# Reading a minibinder's interface with an Mrr domain, swap by swap

The target is a restriction endonuclease type IV Mrr domain-containing protein, or possibly just one domain of it. Its site combines an exposed strand with neighbouring loops and hydrophobic side chains.

Target sequence: MMVDVRAKGATAETKIRNELRLATGLKWERTPGSGALDEKHGLKGDLYIPNEKNIFCVECKHYADDHFTSTLLTSKNPQIIDWWQQAIRQGKQVGRKPLLLFKHDRSKVFAAYEDMPDNDYRFVFLNLLGYNFYISLMSEWLKFENPKFIE

Starting binder, 74 residues: QKERKFLFIDLDKLLKDADEESKKLIKKVALKLAMKFLQADDPDDVKVKIEKDKDGLKITLKVDGNDIEINIAL

Predicted starting complex, target first:
């Protein structure tokens, strides 16, 4: 049986979108086709809220979990910086803030974002390759920070 | 007053002077630790010690009762 890599990524986007819908009450949709094709209409990133002025450009990524075993030395370089750079680039193209949402098969969704948490929930601050950003569980970031998604 | 639970990782400081293979390993370990920290039932059960000296980088991780030590030549 052949598994389409794009189909697997789309499944993760749909799960993240559905969680966003439940947590925010907003009508999140998957960006049609390739986000690169609709820059003129502000359709960059993987998720957006139609007919609204979006504050974030949202990238969704799915990754394989590397265990702390001998295979860690042979596994691929972690891609989170490449993904964050992509979120920043696409956000700049449409004048929006970057938001990176990512998970592996059995994990909760993580959110990478720019603004220092102002409430009592768990976060990681990361300085890498000249980038500064924060990572939290998306559910906790949504619940406790209650970010504004629409202008 | 309850303290916020957070983990501060300055990877650029850790990666300074490391070769490309060591940078790859350090990034993988640090990000894996970050994800474990965020998902832990009790964040105080995740202990990370990172020591850098002239011989290299030593990363010690205590997670769920397991001790993991990783030594990277720099």
């Amino acid at each position: 049986m052949m598994v389409d890599v794009r189909a697997k990524g789309a499944t993760a986007e749909t799960k993240i979108r559905n969680e966003l819908r439940l947590a925010t009450g907003l009508k999140w949709e998957r960006t049609p086709g390739s986000g690169a094709l609709d820059e003129k209409h502000g359709l960059k990133g993987d998720l957006y809220i139609p007919n609204e002025k979006n504050i974030f450009c949202v990238e969704c990524k799915h990754y394989a979990d590397d265990h702390f075993t001998s295979t860690l030395l042979t596994s691929k370089n972690p891609q989170i910086i490449d993904w964050w750079q992509q979120a920043i680039r696409q956000g700049k193209q449409v004048g929006r803030k970057p938001l990176l949402l990512f998970k592996h098969d059995r994990s909760k969704v993580f959110a990478a974002y720019e603004d220092m948490p102002d409430n009592d929930y768990r976060f990681v601050f990361l300085n890498l390759l000249g980038y500064n950003f924060y990572i939290s569980l998306m559910s906790e970031w949504l619940k406790f920070e209650n970010p504004k998604f629409i202008e | 007053q309850k303290e916020r639970k957070f983990l501060f990782i300055d990877l650029d400081k850790l990666l300074k002077d490391a070769d490309e293979e060591s940078k790859k390993l350090i990034k993988k370990v640090a990000l894996k630790l970050a994800m474990k920290f965020l998902q832990a039932d009790d964040p105080d059960d995740v202990k990370v010690k990172i020591e850098k000296d002239k011989d290299g980088l030593k990363i010690t991780l205590k997670v769920d009762g397991n001790d993991i030590e990783i030594n990277i030549a720099l």

The binder lays its first strand along target Phe123 to Asn127 and rests its second helix alongside. Each round modifies the parent sequence, meaning the best design so far. Every structure and effect here comes from computer prediction, not from measurement.

## Round 1: L7S and F37G

Binder Leu7 pairs with the target strand and touches its Val124, while binder Phe37 lies against target Arg122 and Val124. The predicted verdict is a large loss. No reliable pose emerges, perhaps because both swaps strip cover from target Val124.

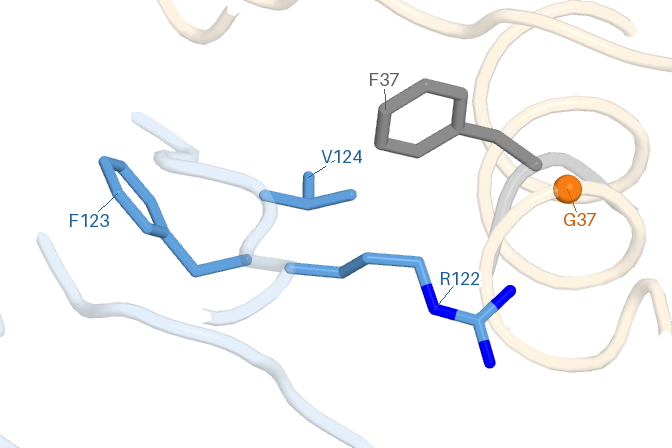
F37G near target Arg122, Phe123 and Val124, with the old side chain gray, the new one orange and target residues blue. In every panel, a dashed line is a polar contact in that particular model; the text goes by what most predictions agree on, which may be fewer bonds.

## Round 2: K32D and M35F

Binder Lys32 touches target Asp66 and Phe68, and binder Met35 meets target Phe102, Phe110 and Ile135. The modelled variant is seemingly a stronger binder and becomes the parent sequence. Asp32 hydrogen-bonds to target Thr69, while Phe35 keeps methionine's partners and adds target Phe68. A ring plausibly suits this aromatic cluster, though either swap could be responsible.

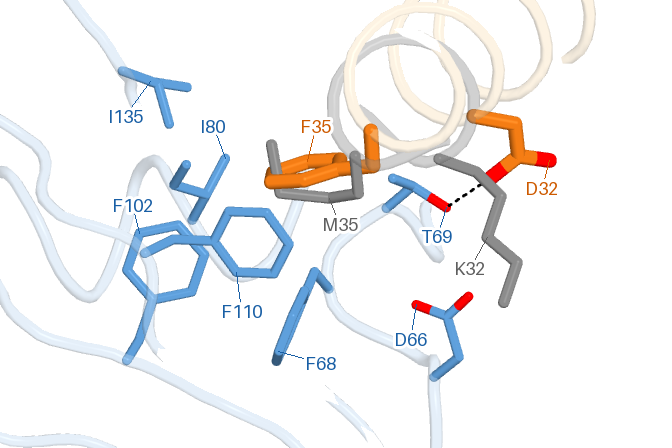
M35F and K32D with target Asp66, Phe68, Thr69, Phe102 and Phe110.

## Round 3: L31I and A40R

Binder Leu31 touches target Leu126, and the backbone of binder Ala40 hydrogen-bonds to target Arg122. Predicted binding worsens. Ile31 meets target Pro78 instead, and Arg40 keeps the backbone bond. Isoleucine may fit the helix less well, or the new arginine may repel the target's.

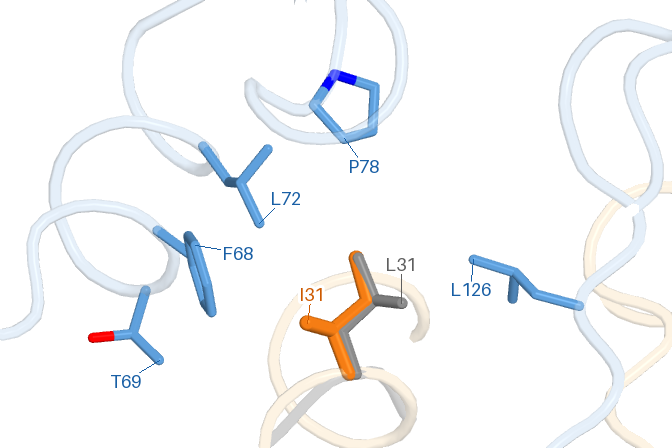
L31I with target Leu72, Pro78 and Leu126.

## Round 4: F6Q and K27I

Binder Phe6 rests on target Phe123, and binder Lys27 only grazes target Lys76 and Pro78. The pair presumably makes the binder inferior to the parent sequence. Gln6 still meets target Phe123, and Ile27 reaches target Leu72, Pro78 and Leu128. However, binder Asp12 loses its backbone bond to target Asn127, so the extra packing may cost some strand pairing.

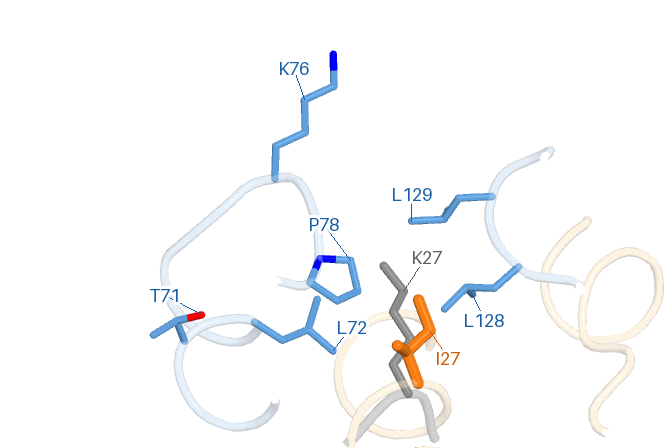
K27I with target Leu72, Lys76, Pro78 and Leu128.

## Round 5: I9A and L38S

Binder Ile9 covers target Val124 and Leu126. Binder Leu38 nestles among target Phe110, Arg122, Phe123, Val124, Ile135 and Ser136. In the model, these swaps hurt binding badly. The complex has no dependable arrangement, probably because the smaller side chains leave hydrophobic surface unfilled.

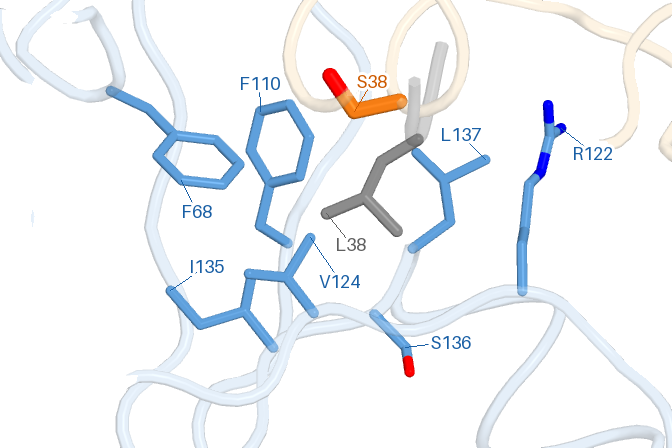
L38S with target Phe110, Val124 and Ile135.

## Round 6: F6I, I9Q, D12T and Q39D

Binder Phe6 and Ile9 line the target strand, binder Asp12 bonds to the backbone of target Asn127, Leu129 and Gly130, and binder Gln39 touches target Phe110. The computed verdict is a large loss. No clear pose remains. Polar glutamine in a greasy spot is one suspect among several.

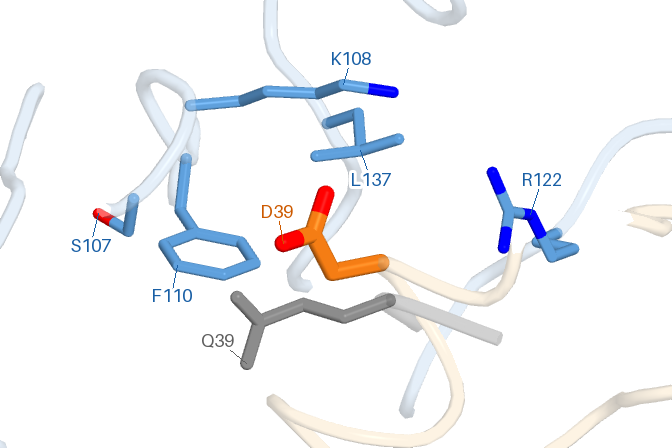
Q39D with target Lys108, Phe110 and Leu137.

## Round 7: F6Q, L11V, A18T and A73P

Binder Phe6 touches target Phe123, and binder Leu11 touches target Leu126 and Leu128. The binder's Ala18 and Ala73 make no lasting contact. This variant is predicted to bind more strongly, and all four swaps carry forward.

Gln6 stays on target Phe123. Val11 keeps target Leu128 but releases Leu126, while binder Asp12 gains packing against target Asn127 and Leu129. The smaller valine may let this end settle. F6Q also appeared in round 4's loss, so its own effect is unclear.

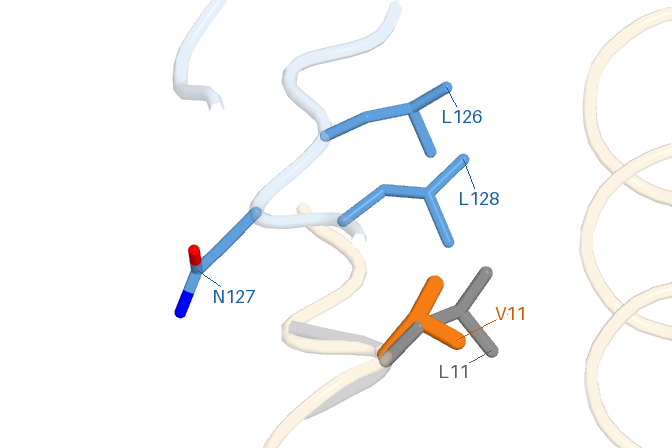
L11V with target Leu126, Asn127 and Leu128.

## Round 8: D12E, E20D, F37L and L38V

Binder Asp12 holds target Asn127 to Gly130, and binder Glu20 has no steady partner. Binder Phe37 and Leu38 flank target Arg122 and Val124. Modelled binding worsens sharply, leaving no trustworthy pose. The swaps look conservative, but their combined changes in length and shape may spoil a close fit.

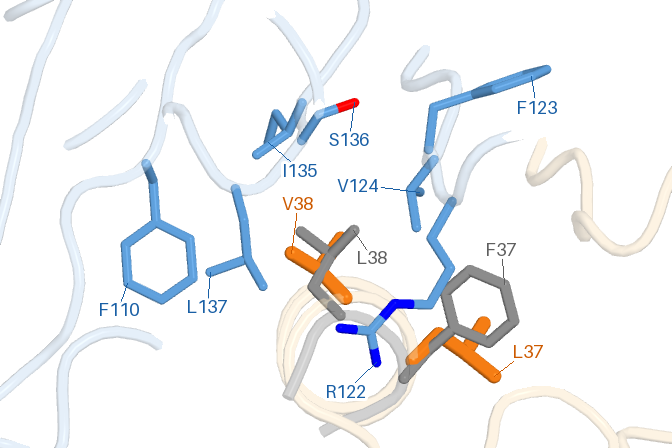
L38V and F37L with target Phe110, Arg122, Val124 and Ile135.

## Round 9: K28M and L38Q

Binder Lys28 leans on target Leu72, and binder Leu38 fills the pocket by target Phe110 and Ile135. The variant is expected to be far inferior to the parent sequence. It finds no convincing placement, possibly because burying glutamine's amide in that pocket is costly.

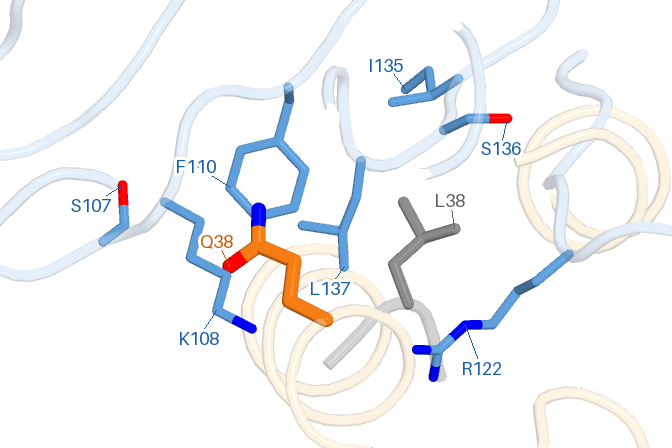
L38Q laid onto the earlier design's pose, near target Phe110, Arg122 and Ile135.

## Round 10: F8Y and V11F

Binder Phe8 lies on target Phe123 and Phe125, and binder Val11 touches target Leu128. The swaps hurt predicted binding. Tyr8 keeps both partners and Phe11 adds target Leu126, but binder Asp12 stops packing on target Asn127. Bulk at position 11 may displace its neighbour, although the tyrosine could also contribute.

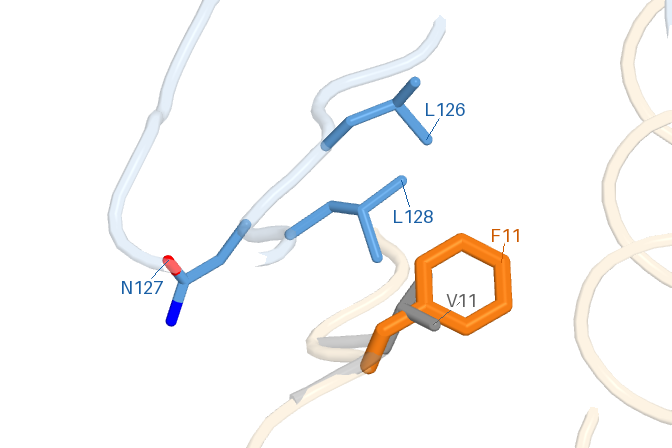
V11F with target Leu126, Asn127 and Leu128.

## Round 11: F37D and L38D

Binder Phe37 and Leu38 both touch target Arg122 and Val124, with the leucine also reaching target Phe110 and Ile135. The predicted verdict is a large loss, with no credible pose. Even near an arginine, two carboxylates are probably poor substitutes for hydrophobic packing.

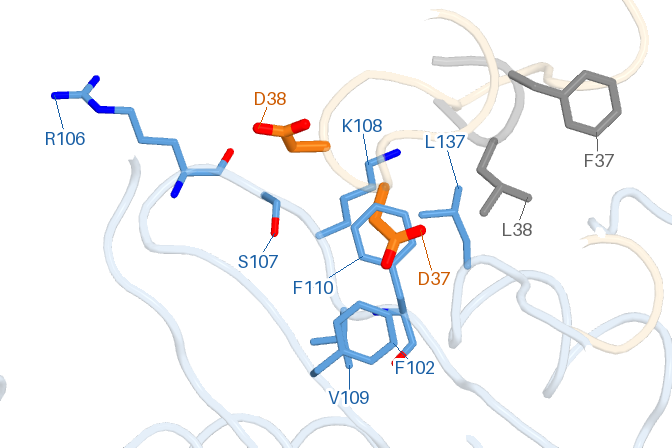
L38D and F37D laid onto the earlier design's pose, near target Phe102, Lys108 and Phe110.

## Round 12: K28E and F37L

Binder Lys28 touches target Leu72, and binder Phe37 covers target Arg122 and Val124. The modelled variant is seemingly a much weaker binder. Glu28 only brushes target Leu73 and Thr74. Leu37 keeps its backbone bond to target Arg122 but loses the packing, and binder Lys5 unpairs from target Phe123. Losing the ring may loosen this end of the interface.

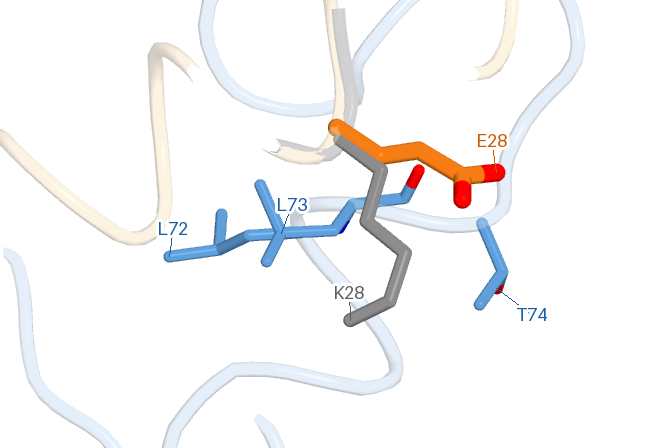
K28E with target Leu72, Leu73 and Thr74.

## Round 13: F37M and L38I

Binder Phe37 again starts against target Arg122 and Val124, beside binder Leu38 in its pocket. Computed binding worsens, though the pose survives. Met37 retains the ring's partners. Ile38 keeps target Phe110, Val124 and Ile135 but trades packing on target Arg122 and Phe123 for Ser136 and Leu137. Hydrophobic character seems to preserve docking here without reproducing the fit.

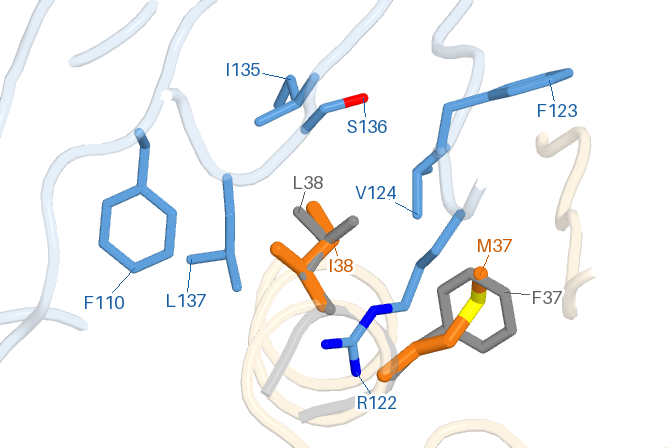
L38I and F37M with target Phe110, Arg122, Val124, Ile135 and Leu137.

## Round 14: V46T and T60Y

Binder Val46 and Thr60 sit in the second and third strands, with no steady target contact. The swaps presumably make the binder superior, and this becomes the parent sequence. Neither new residue gains a lasting partner, so contacts do not explain the gain. An effect on the binder's own fold is possible.

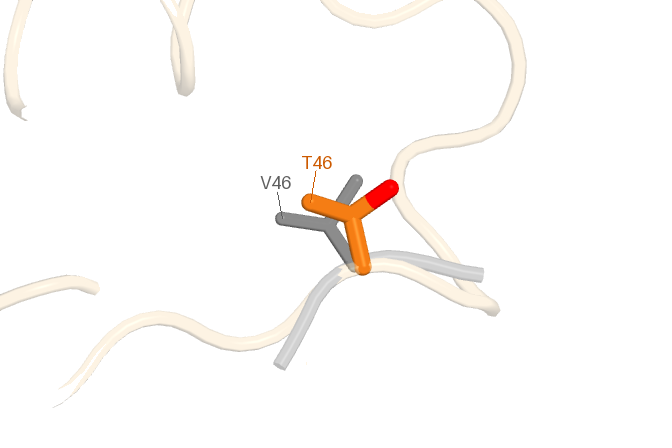
V46T, with no target residue close enough to draw.

## Round 15: L15M and K24R

Binder Leu15 skims target Leu129, and binder Lys24 rests on target Leu73. The swaps neither help nor hurt predicted binding appreciably, so the parent sequence stays. Met15 and Arg24 only graze those same partners, suggesting a tolerant rim.

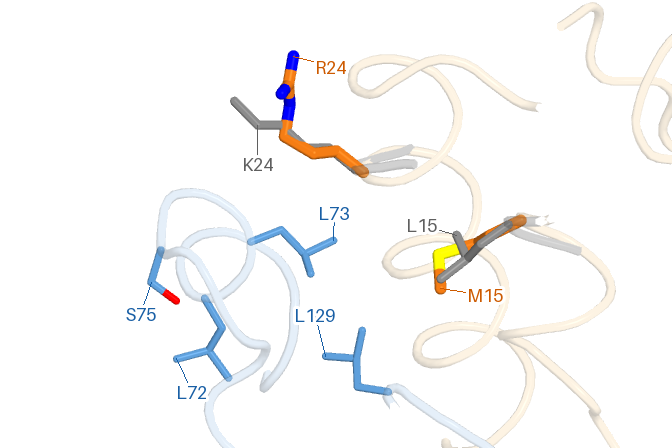
K24R and L15M with target Leu72, Leu73 and Leu129.

## Round 16: L25R and V29A

Binder Leu25 just reaches target Leu73, while binder Val29 has no regular partner. The modelled verdict is a loss. Neither replacement holds a target contact, so the interface offers little explanation. The original residues may help support the binder's helix.

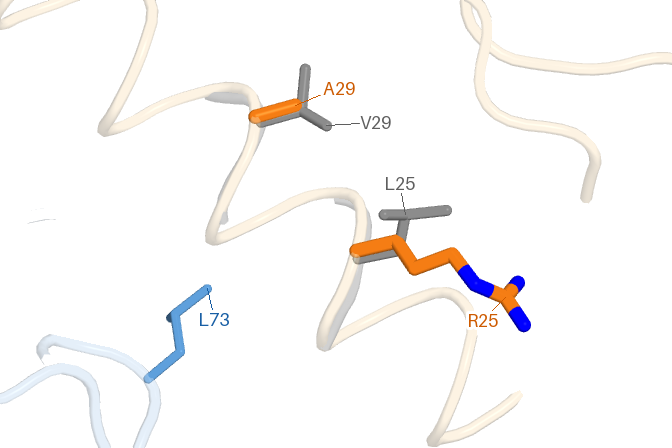
L25R and V29A near target Leu73.

## Round 17: K24R and D55E

Binder Lys24 touches target Leu73, and binder Asp55 lies in a loop without steady target contact. The modelled variant seems no different as a binder and is not kept. Arg24 adds target Leu72 and a hydrogen bond to the backbone of target Leu73, while Glu55 stays unengaged. Extra contacts at the rim apparently count for little.

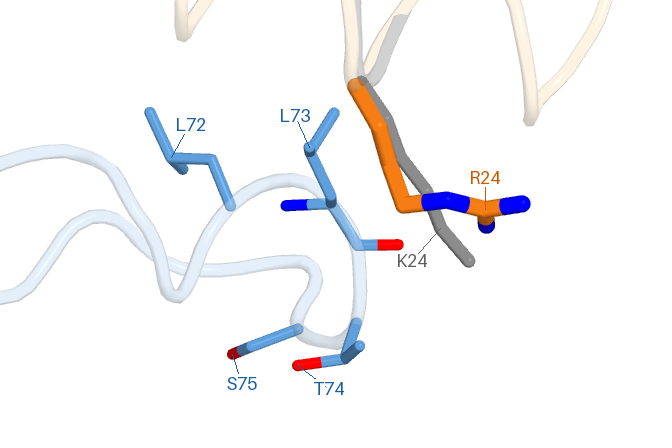
K24R with target Leu72, Leu73, Thr74 and Ser75.

## Round 18: K5E, L7Q, D10E and L38D

Binder Lys5 forms a salt bridge with target Asp120, binder Leu7 touches target Val124, and binder Asp10 hydrogen-bonds to target Asn127. Binder Leu38 occupies its pocket. Predicted binding worsens drastically, and no reliable pose survives. Charge reversal and polar groups in hydrophobic spots could each contribute.

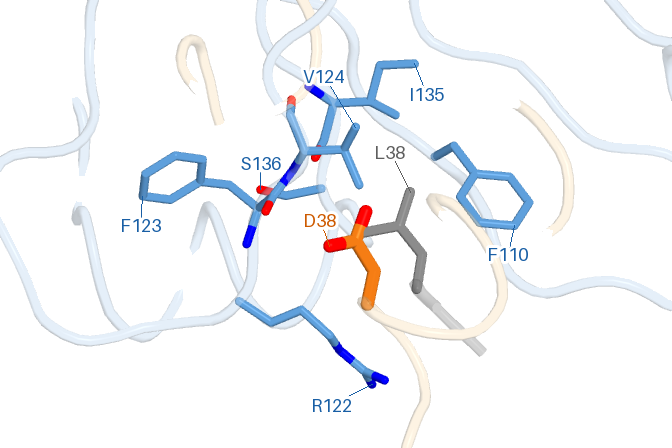
L38D laid onto the earlier design's pose, near target Phe110, Arg122, Val124 and Ile135.

## What the target wants

The best design comes from round 14 and carries F6Q, L11V, A18T, K32D, M35F, V46T, T60Y and A73P. It is predicted to bind far better than the start, with a confidently modelled interface.

Final sequence: QKERKQLFIDVDKLLKDTDEESKKLIKKVALDLAFKFLQADDPDDTKVKIEKDKDGLKIYLKVDGNDIEINIPL

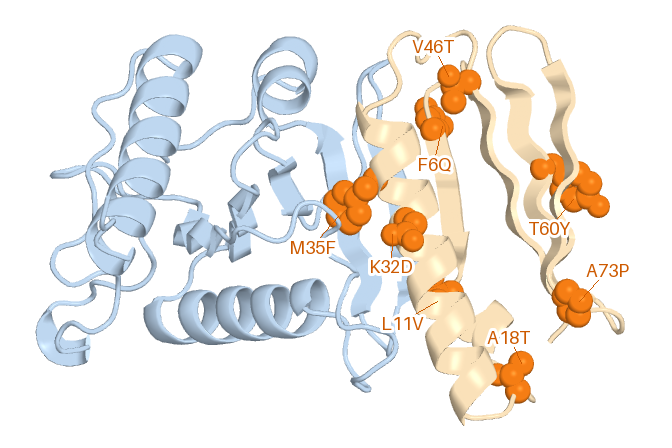
The final complex, with the target pale blue, the binder pale orange and side chains that differ from the start as orange spheres.

The predictions favor a binder strand paired with target Phe123 to Asn127, with hydrophobic Leu7, Phe8 and Ile9 along it. Binder Lys5 offers a positive charge to target Asp120. At the other end, compact Val11 leaves binder Asp12 bonded to the target's loop.

On the binder's helix, they favor Phe37 over target Arg122 and Val124, Leu38 in the pocket by target Phe110 and Ile135, and the combination of Phe35 among the target's aromatics with Asp32 beside target Thr69. Position 24 accepts lysine or arginine.

Because swaps always come in groups, individual credit remains uncertain. Still, every variant altering binder position 7, 9, 37 or 38 fares worse in the predictions, so above all avoid shrinking these side chains or making them polar.